A binder for this site has to cover a cluster of aromatic and aliphatic side chains while accommodating the charged groups and loop backbone around it. The target is the UPF0225 protein H7327_08380 from Pseudomonadota, possibly a single domain of it, and the binder is a helical minibinder of 79 residues. Every binding outcome comes from a computed assessment of the interface, and the structures are likewise modelled rather than measured.

Target sequence: MPVKTSKRPDASTCACPACPCCSGLAYAACCGHFHQGAPVPTAGQLMRARYSAYVLHDHAFILSSWHPDTRPSVEEAGPDSQTRWLGLEVRQQTESGDTATVEFVARYKIGGRAQRLHEVSRFVREGGWWFYADGSFPKEQEQ

Starting design, the initial running best: QNFSPRQRRILREIFRIMRREMAPLLISGAMRFSDTRRALEEAVRRGDRRGMERILRRMRQGGVDPRQLEELRRLMAQL

Trial 1 evaluates p.Phe33Tyr, and the predicted effect is inconsequential. Binder residue 33, in helix 2, hydrogen-bonds to target Glu76 through its backbone with either side chain. The added hydroxyl finds no partner on the target, and the starting design is retained.

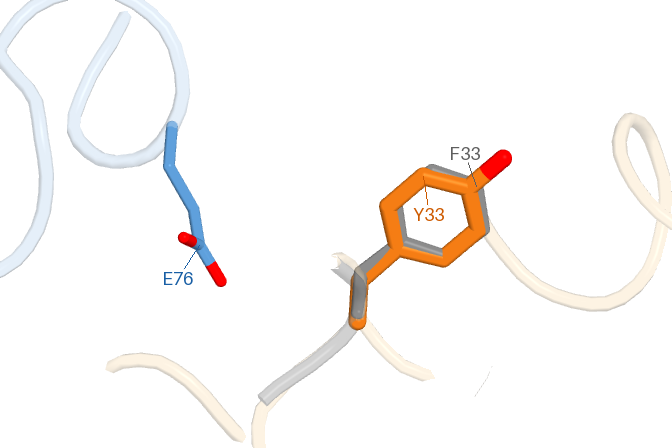
Close-up of p.Phe33Tyr near target Glu76, with the old side chain gray, the new one orange and target residues blue. Throughout, dashed lines are the polar contacts of just the one model drawn; the description keeps to bonds found in a majority of the models.

Under p.Arg20Ala + p.Met31Gln + p.Phe33Tyr + p.Asp65Tyr (trial 2), predicted affinity falls sharply, and no reliable pose emerges. In the running best, Arg20 rests against target Gln82 and Ile110, Met31 lies on target Phe137, and Asp65 forms a salt bridge with target Arg113. Since Tyr33 is tolerated alone, the cause probably lies among the other three replacements. The set is discarded.

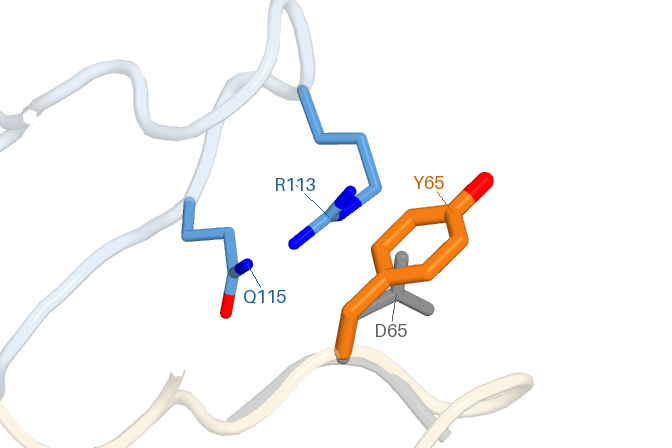
Close-up of p.Asp65Tyr with target Arg113 and Gln115.

In brief, p.Pro24Thr + p.Leu25Tyr (trial 3) is predicted to be much worse. In binder helix 1, Pro24 sits against target Thr83, Trp85, Tyr108 and Ile110, whereas threonine keeps only the two aromatics. Residue 25 trades target Leu117 for Glu76, and binder Ile27 and Ser28 also shift their contacts. The pair appears to disturb a close nonpolar fit and is not kept.

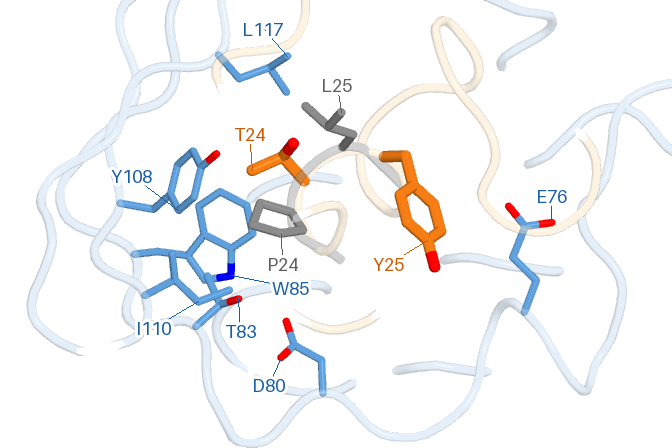
Close-up of p.Pro24Thr + p.Leu25Tyr with target Glu76, Thr83, Trp85, Tyr108, Ile110 and Leu117.

In trial 4, p.Gly63Phe + p.Asp65Gln greatly reduces predicted binding and leaves the placement of the binder uncertain. Its loop residue Gly63 originally grazes target Tyr108, Gln115 and Arg116, where a phenyl ring may not fit, and Gln65 lacks the charge that pairs with target Arg113. Either could matter, and both are dropped.

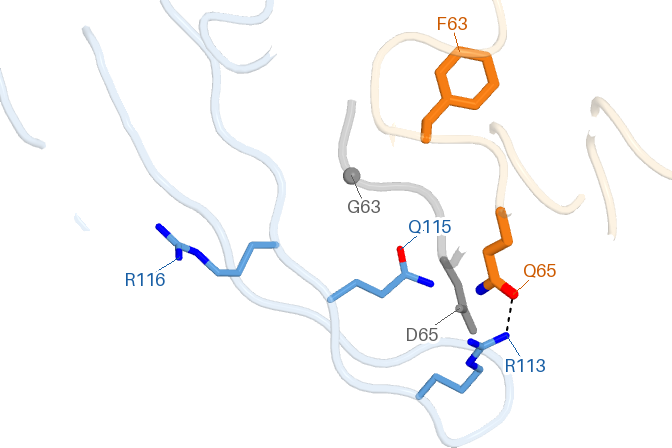
Close-up of p.Gly63Phe + p.Asp65Gln with target Arg113, Gln115 and Arg116.

For p.Leu26Gln (trial 5), binding is expected to be stronger than that of the running best. At this helix 1 position, glutamine keeps the backbone hydrogen bond to target Tyr54 but gives up leucine's packing against target Tyr54, Trp66, Pro72 and Ala77. Binder Ala23 and Ser28 lose contacts too, so the contacts do not explain the gain. A polar group may simply suit the neighboring acidic target loop. Gln26 is carried forward.

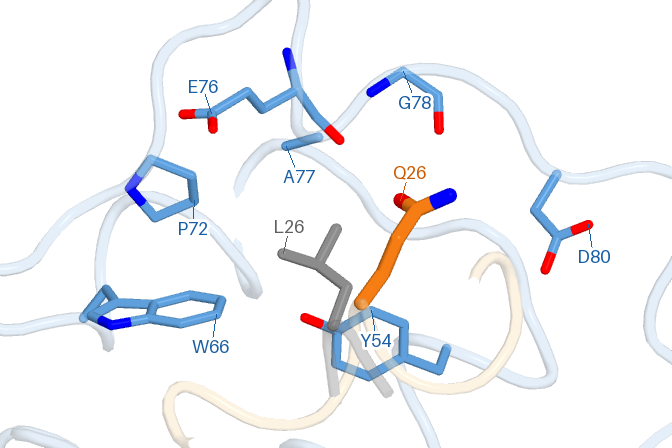
Close-up of p.Leu26Gln with target Tyr54, Trp66, Pro72, Glu76, Ala77 and Asp80.

Trial 6 evaluates p.Ile27Met + p.Met31Leu, and the computed verdict is beneficial. Binder residue 27 still lies against target Tyr51, Tyr54 and Trp85, and now reaches Phe104 and Leu117 in place of Met47. A flexible, unbranched chain plausibly fits this aromatic pocket better. Binder residue 31 remains on target Phe137, while Ser28 gains contact with target Leu117. Both replacements enter the running best.

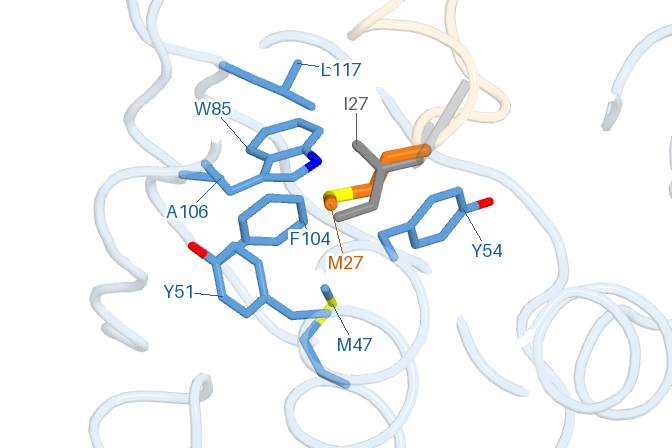
Close-up of p.Ile27Met with target Met47, Tyr51, Tyr54, Trp85, Phe104 and Leu117.

Under p.Gln61Glu + p.Gly62Ala + p.Arg67Asp + p.Gln68Asp (trial 7), modelled affinity drops steeply. Both new aspartates, in binder helix 4, form salt bridges with target Arg113, and Glu61 and Ala62 touch target Phe137. However, binder Ala30 loses target Ser136, and binder Arg58 loses Phe137. Crowding acidic groups around binder Asp65 may cost more than the new ion pairs return. None is adopted.

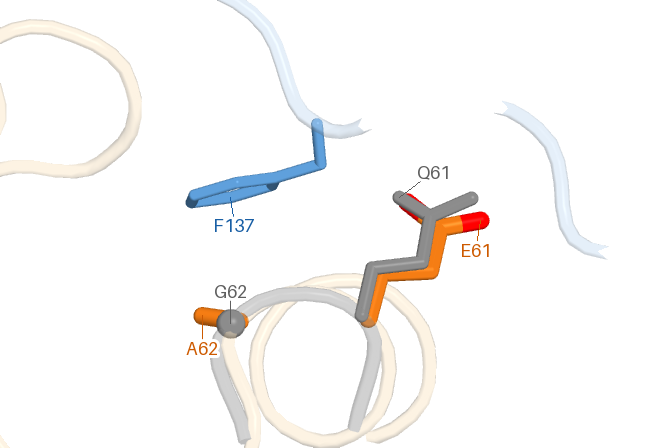
Close-up of p.Gln61Glu + p.Gly62Ala with target Phe137.

In a word, p.Arg58Glu (trial 8) is neutral in the prediction. Arginine in binder helix 3 lies against target Phe137, which glutamate only brushes. That contact seems dispensable, although Arg58 stays in the running best.

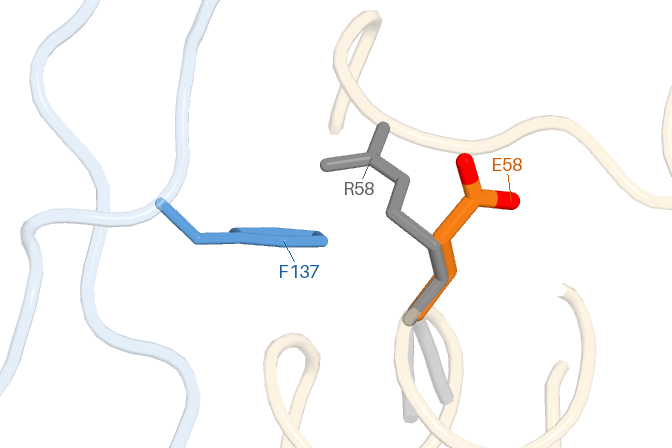
Close-up of p.Arg58Glu with target Phe137.

In trial 9, p.Arg38Glu does not appreciably alter predicted binding. Neither side chain at this position in binder helix 2 makes a lasting target contact, which probably explains why charge reversal is tolerated. The running best is unchanged.

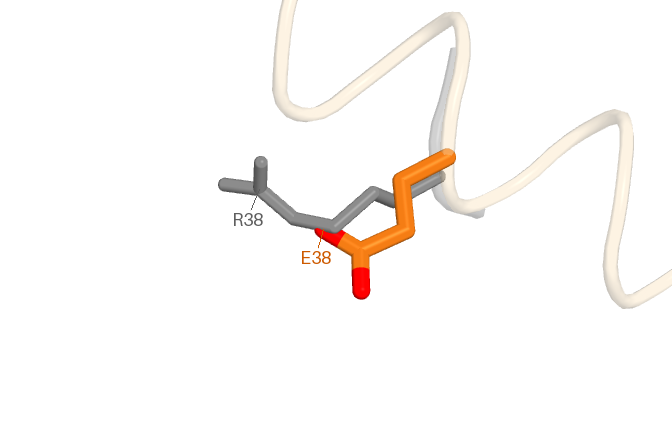
Close-up of p.Arg38Glu, with no target residue near enough to be drawn.

For p.Leu31Met (trial 10), expected binding is on par with the running best. Both hydrophobic side chains cover target Phe137 from the binder's first connecting loop. Because this reverses half of trial 6 without evident cost, that gain is attributable mainly to Met27. Leu31 remains.

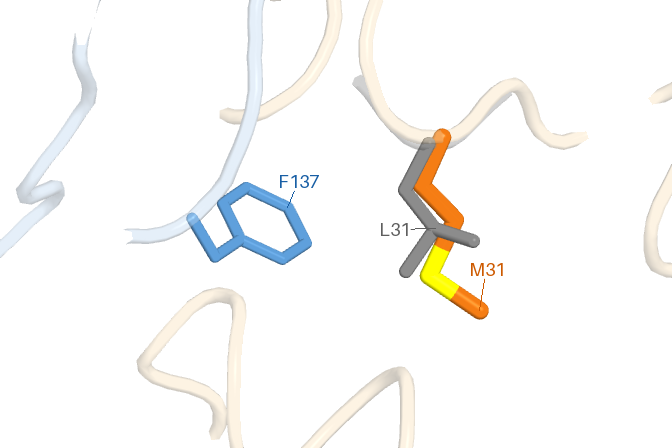
Close-up of p.Leu31Met with target Phe137.

Trial 11 evaluates p.Arg20Glu + p.Ala23Arg + p.Ala30Gly + p.Gly62Ala, and the predicted effect is detrimental. Glu20 removes a positive charge near target Arg113 but scarcely reaches target Gln82 and Ile110. Arg23 gains packing against target Asp80 and Gln82, and Ala62 against target Phe137. Gly30, however, surrenders alanine's close fit along target Gly135, Ser136 and Phe137 and may loosen the binder loop. No single cause is isolated, and the variant is set aside.

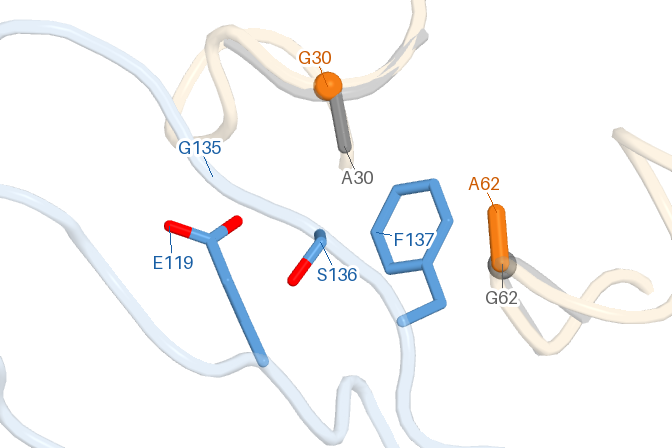
Close-up of p.Ala30Gly + p.Gly62Ala with target Glu119, Gly135, Ser136 and Phe137.

Under p.Ala23Asn + p.Met27Asn + p.Ser28Arg + p.Gly63Glu (trial 12), computed affinity falls greatly. The binder adopts another pose, in which none of the four residues holds a target contact. Asparagine is a poor chemical match for the aromatic pocket that Met27 fills, and arginine is much bulkier than Ser28, which hydrogen-bonds to target Glu119. Either may contribute, and the running best stands.

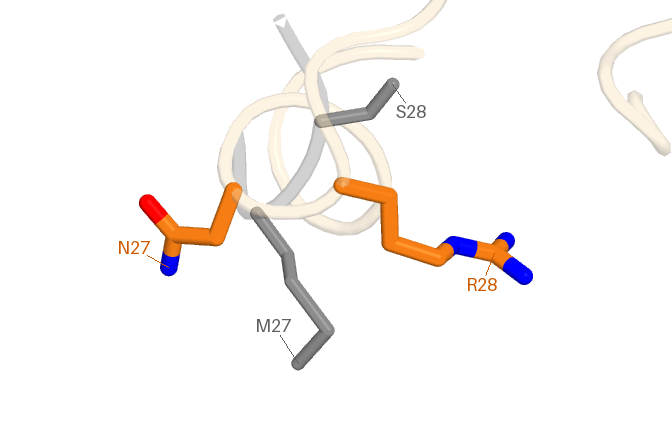
Close-up of p.Met27Asn + p.Ser28Arg, with the old binder laid onto the new pose and no target residue near enough to be drawn.

In sum, p.Gly29Phe + p.Arg32Met + p.Asp65Glu + p.Gln68Met (trial 13) is predicted to be far worse, with no dependable pose. In the running best, Gly29 makes a backbone hydrogen bond to target Tyr132, and Arg32 bonds to the backbone of target Thr70 and pairs with Glu76. Phenylalanine may crowd the first site, and methionine cannot supply the polar bonds of the second. Asp65 and Gln68 both contact target Arg113, so their replacement may also contribute. All four are rejected.

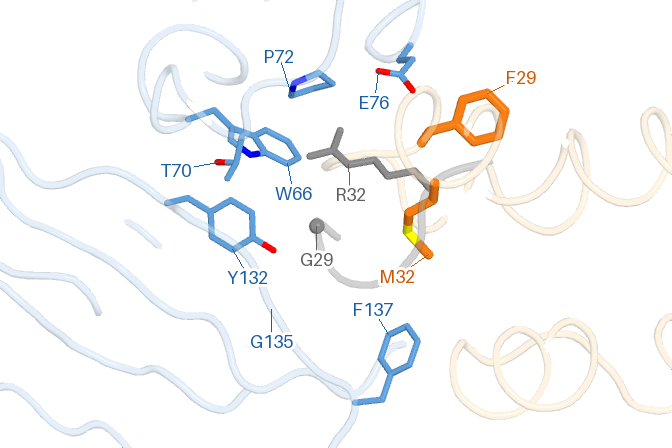
Close-up of p.Gly29Phe + p.Arg32Met, laid onto the earlier design's pose, with target Thr70, Pro72, Glu76 and Tyr132.

In trial 14, p.Ser4Thr leaves modelled binding essentially unaltered. This conservative replacement lies near the binder's N terminus, where neither residue engages the target. Ser4 is retained.

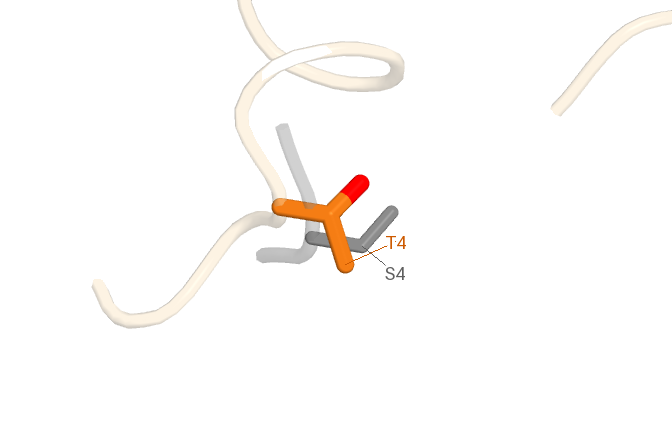
Close-up of p.Ser4Thr, with no target residue near enough to be drawn.

For p.Arg20Glu + p.Gln26Met (trial 15), binding is expected to be much weaker than that of the running best. Glu20 again makes only glancing contact. Met26 keeps the backbone bond to target Tyr54 and adds packing against target Glu76 and Ala77. Together with trial 5, this suggests that nonpolar contact with that loop is unhelpful, although Glu20 may share the responsibility. Neither is kept.

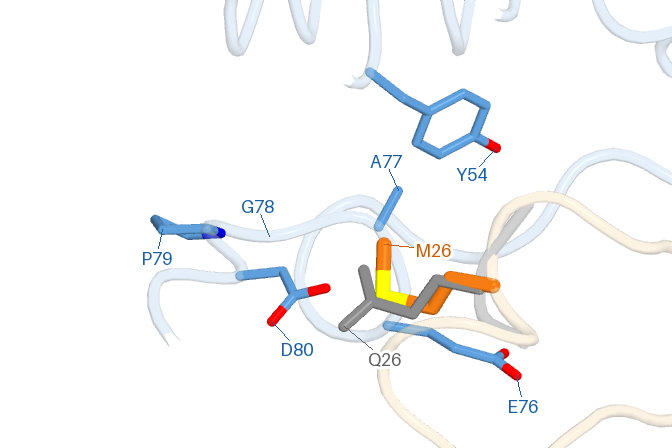
Close-up of p.Gln26Met with target Tyr54, Glu76, Ala77 and Asp80.

Trial 16 evaluates p.Arg20Met + p.Met27Trp + p.Gln61Glu + p.Gly62Arg, and the computed verdict is strongly detrimental. Trp27 keeps methionine's partners and adds target Met47, along with backbone hydrogen bonds to target Arg50 and Tyr54. Yet binder Gln26 loses its bond to Tyr54, and binder Ser28 and Ala30 lose packing, as though the large ring displaces its neighbors. Met20 hardly reaches the target, while Glu61 and Arg62 lie on target Phe137. Their effects cannot be separated, and the set is discarded.

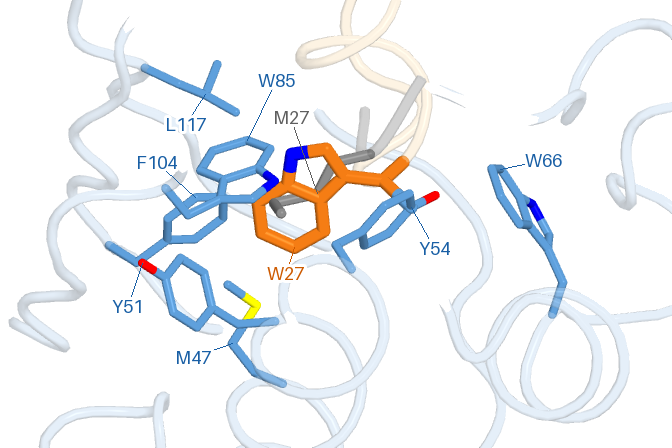
Close-up of p.Met27Trp with target Met47, Tyr51, Tyr54, Trp85, Phe104 and Leu117.

Under p.Arg20Leu + p.Gln26Arg + p.Phe33Tyr + p.Arg38Glu (trial 17), predicted affinity rises. Leu20 settles against target Gln82 and Ile110 and removes the like charge near target Arg113. Arg26 retains the bond to target Tyr54, hydrogen-bonds to the backbone of target Gly78 and Pro79, and lies against Asp80. Tyr33 and Glu38 have no stable target contact and are each neutral alone in earlier trials, so the gain probably comes from position 20, position 26 or both. All four are carried forward.

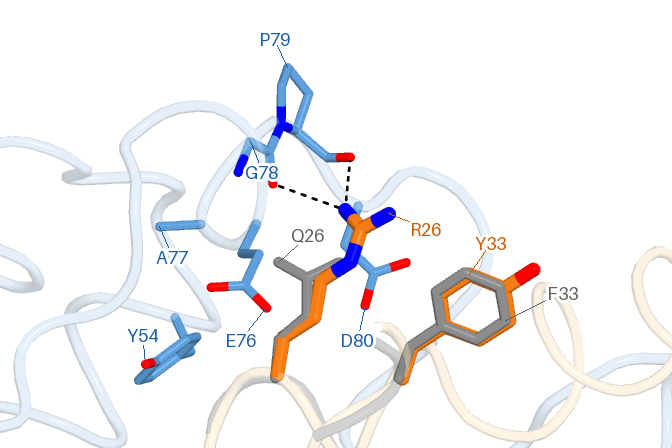
Close-up of p.Gln26Arg + p.Phe33Tyr with target Tyr54, Gly78, Pro79 and Asp80.

Put briefly, p.Arg26Lys + p.Asp65Asn (trial 18) is computed to be neutral. Lys26 still bonds to target loop backbone, now at Glu76 and Gly78. Asn65 exchanges the salt bridge to target Arg113 for packing and a hydrogen bond to target Gln115, which binder Gly63 also engages through its backbone. These alternative bonds may compensate for those lost, and the running best is unchanged.

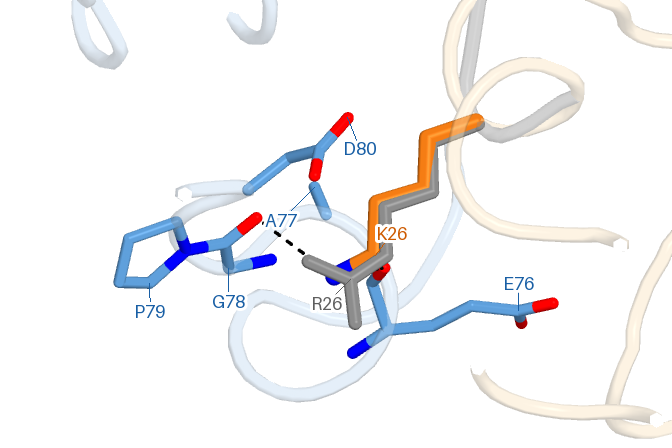
Close-up of p.Arg26Lys with target Glu76, Gly78, Pro79 and Asp80.

The best design overall is that of trial 17, which differs from the start by p.Arg20Leu + p.Leu26Arg + p.Ile27Met + p.Met31Leu + p.Phe33Tyr + p.Arg38Glu. Its interface is modelled with confidence, and its predicted binding is far better than that of the starting design.

Final sequence: QNFSPRQRRILREIFRIMRLEMAPLRMSGALRYSDTREALEEAVRRGDRRGMERILRRMRQGGVDPRQLEELRRLMAQL

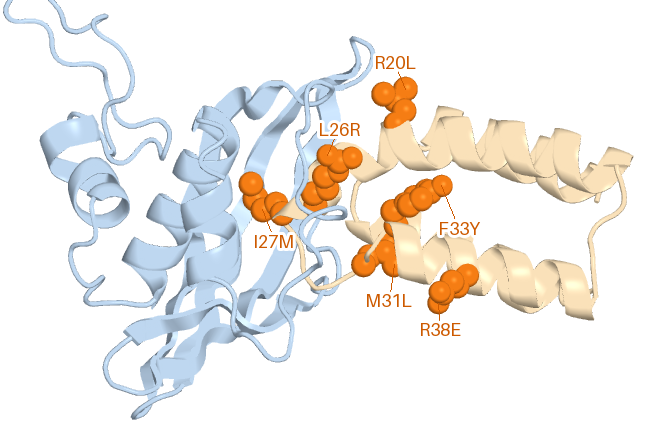
The whole final complex, with the target pale blue, the binder pale orange and side chains that differ from the start shown as orange spheres.

The predictions favor an interface carried by the end of binder helix 1 and the following loop. At binder position 27 they favor methionine, a flexible hydrophobe for the pocket formed by target Tyr51, Tyr54, Trp85, Phe104 and Leu117. Position 26 prefers a long polar or basic side chain, with arginine and lysine able to bond to target loop backbone. Leucine suits position 20 beside target Ile110, proline suits position 24 against target Trp85 and Tyr108, and either leucine or methionine at 31 covers target Phe137.

The favored design also keeps small residues at binder positions 28 to 30, Arg32 and Ser34 facing target Glu76, and Glu21 and Asp65 paired with target Arg113, although Asn65 is tolerated alongside Lys26. Binder positions 4, 33, 38 and 58 accept the replacements tried.

The predictions disfavor variants with tryptophan or asparagine at binder position 27, glutamate at 20, larger residues replacing Gly29, Gly62 or Gly63, or clustered acids at 61, 67 and 68. Each of these cautions rests on combined replacements and is therefore provisional. Additional contacts alone do not ensure stronger predicted binding, particularly when neighboring residues lose theirs.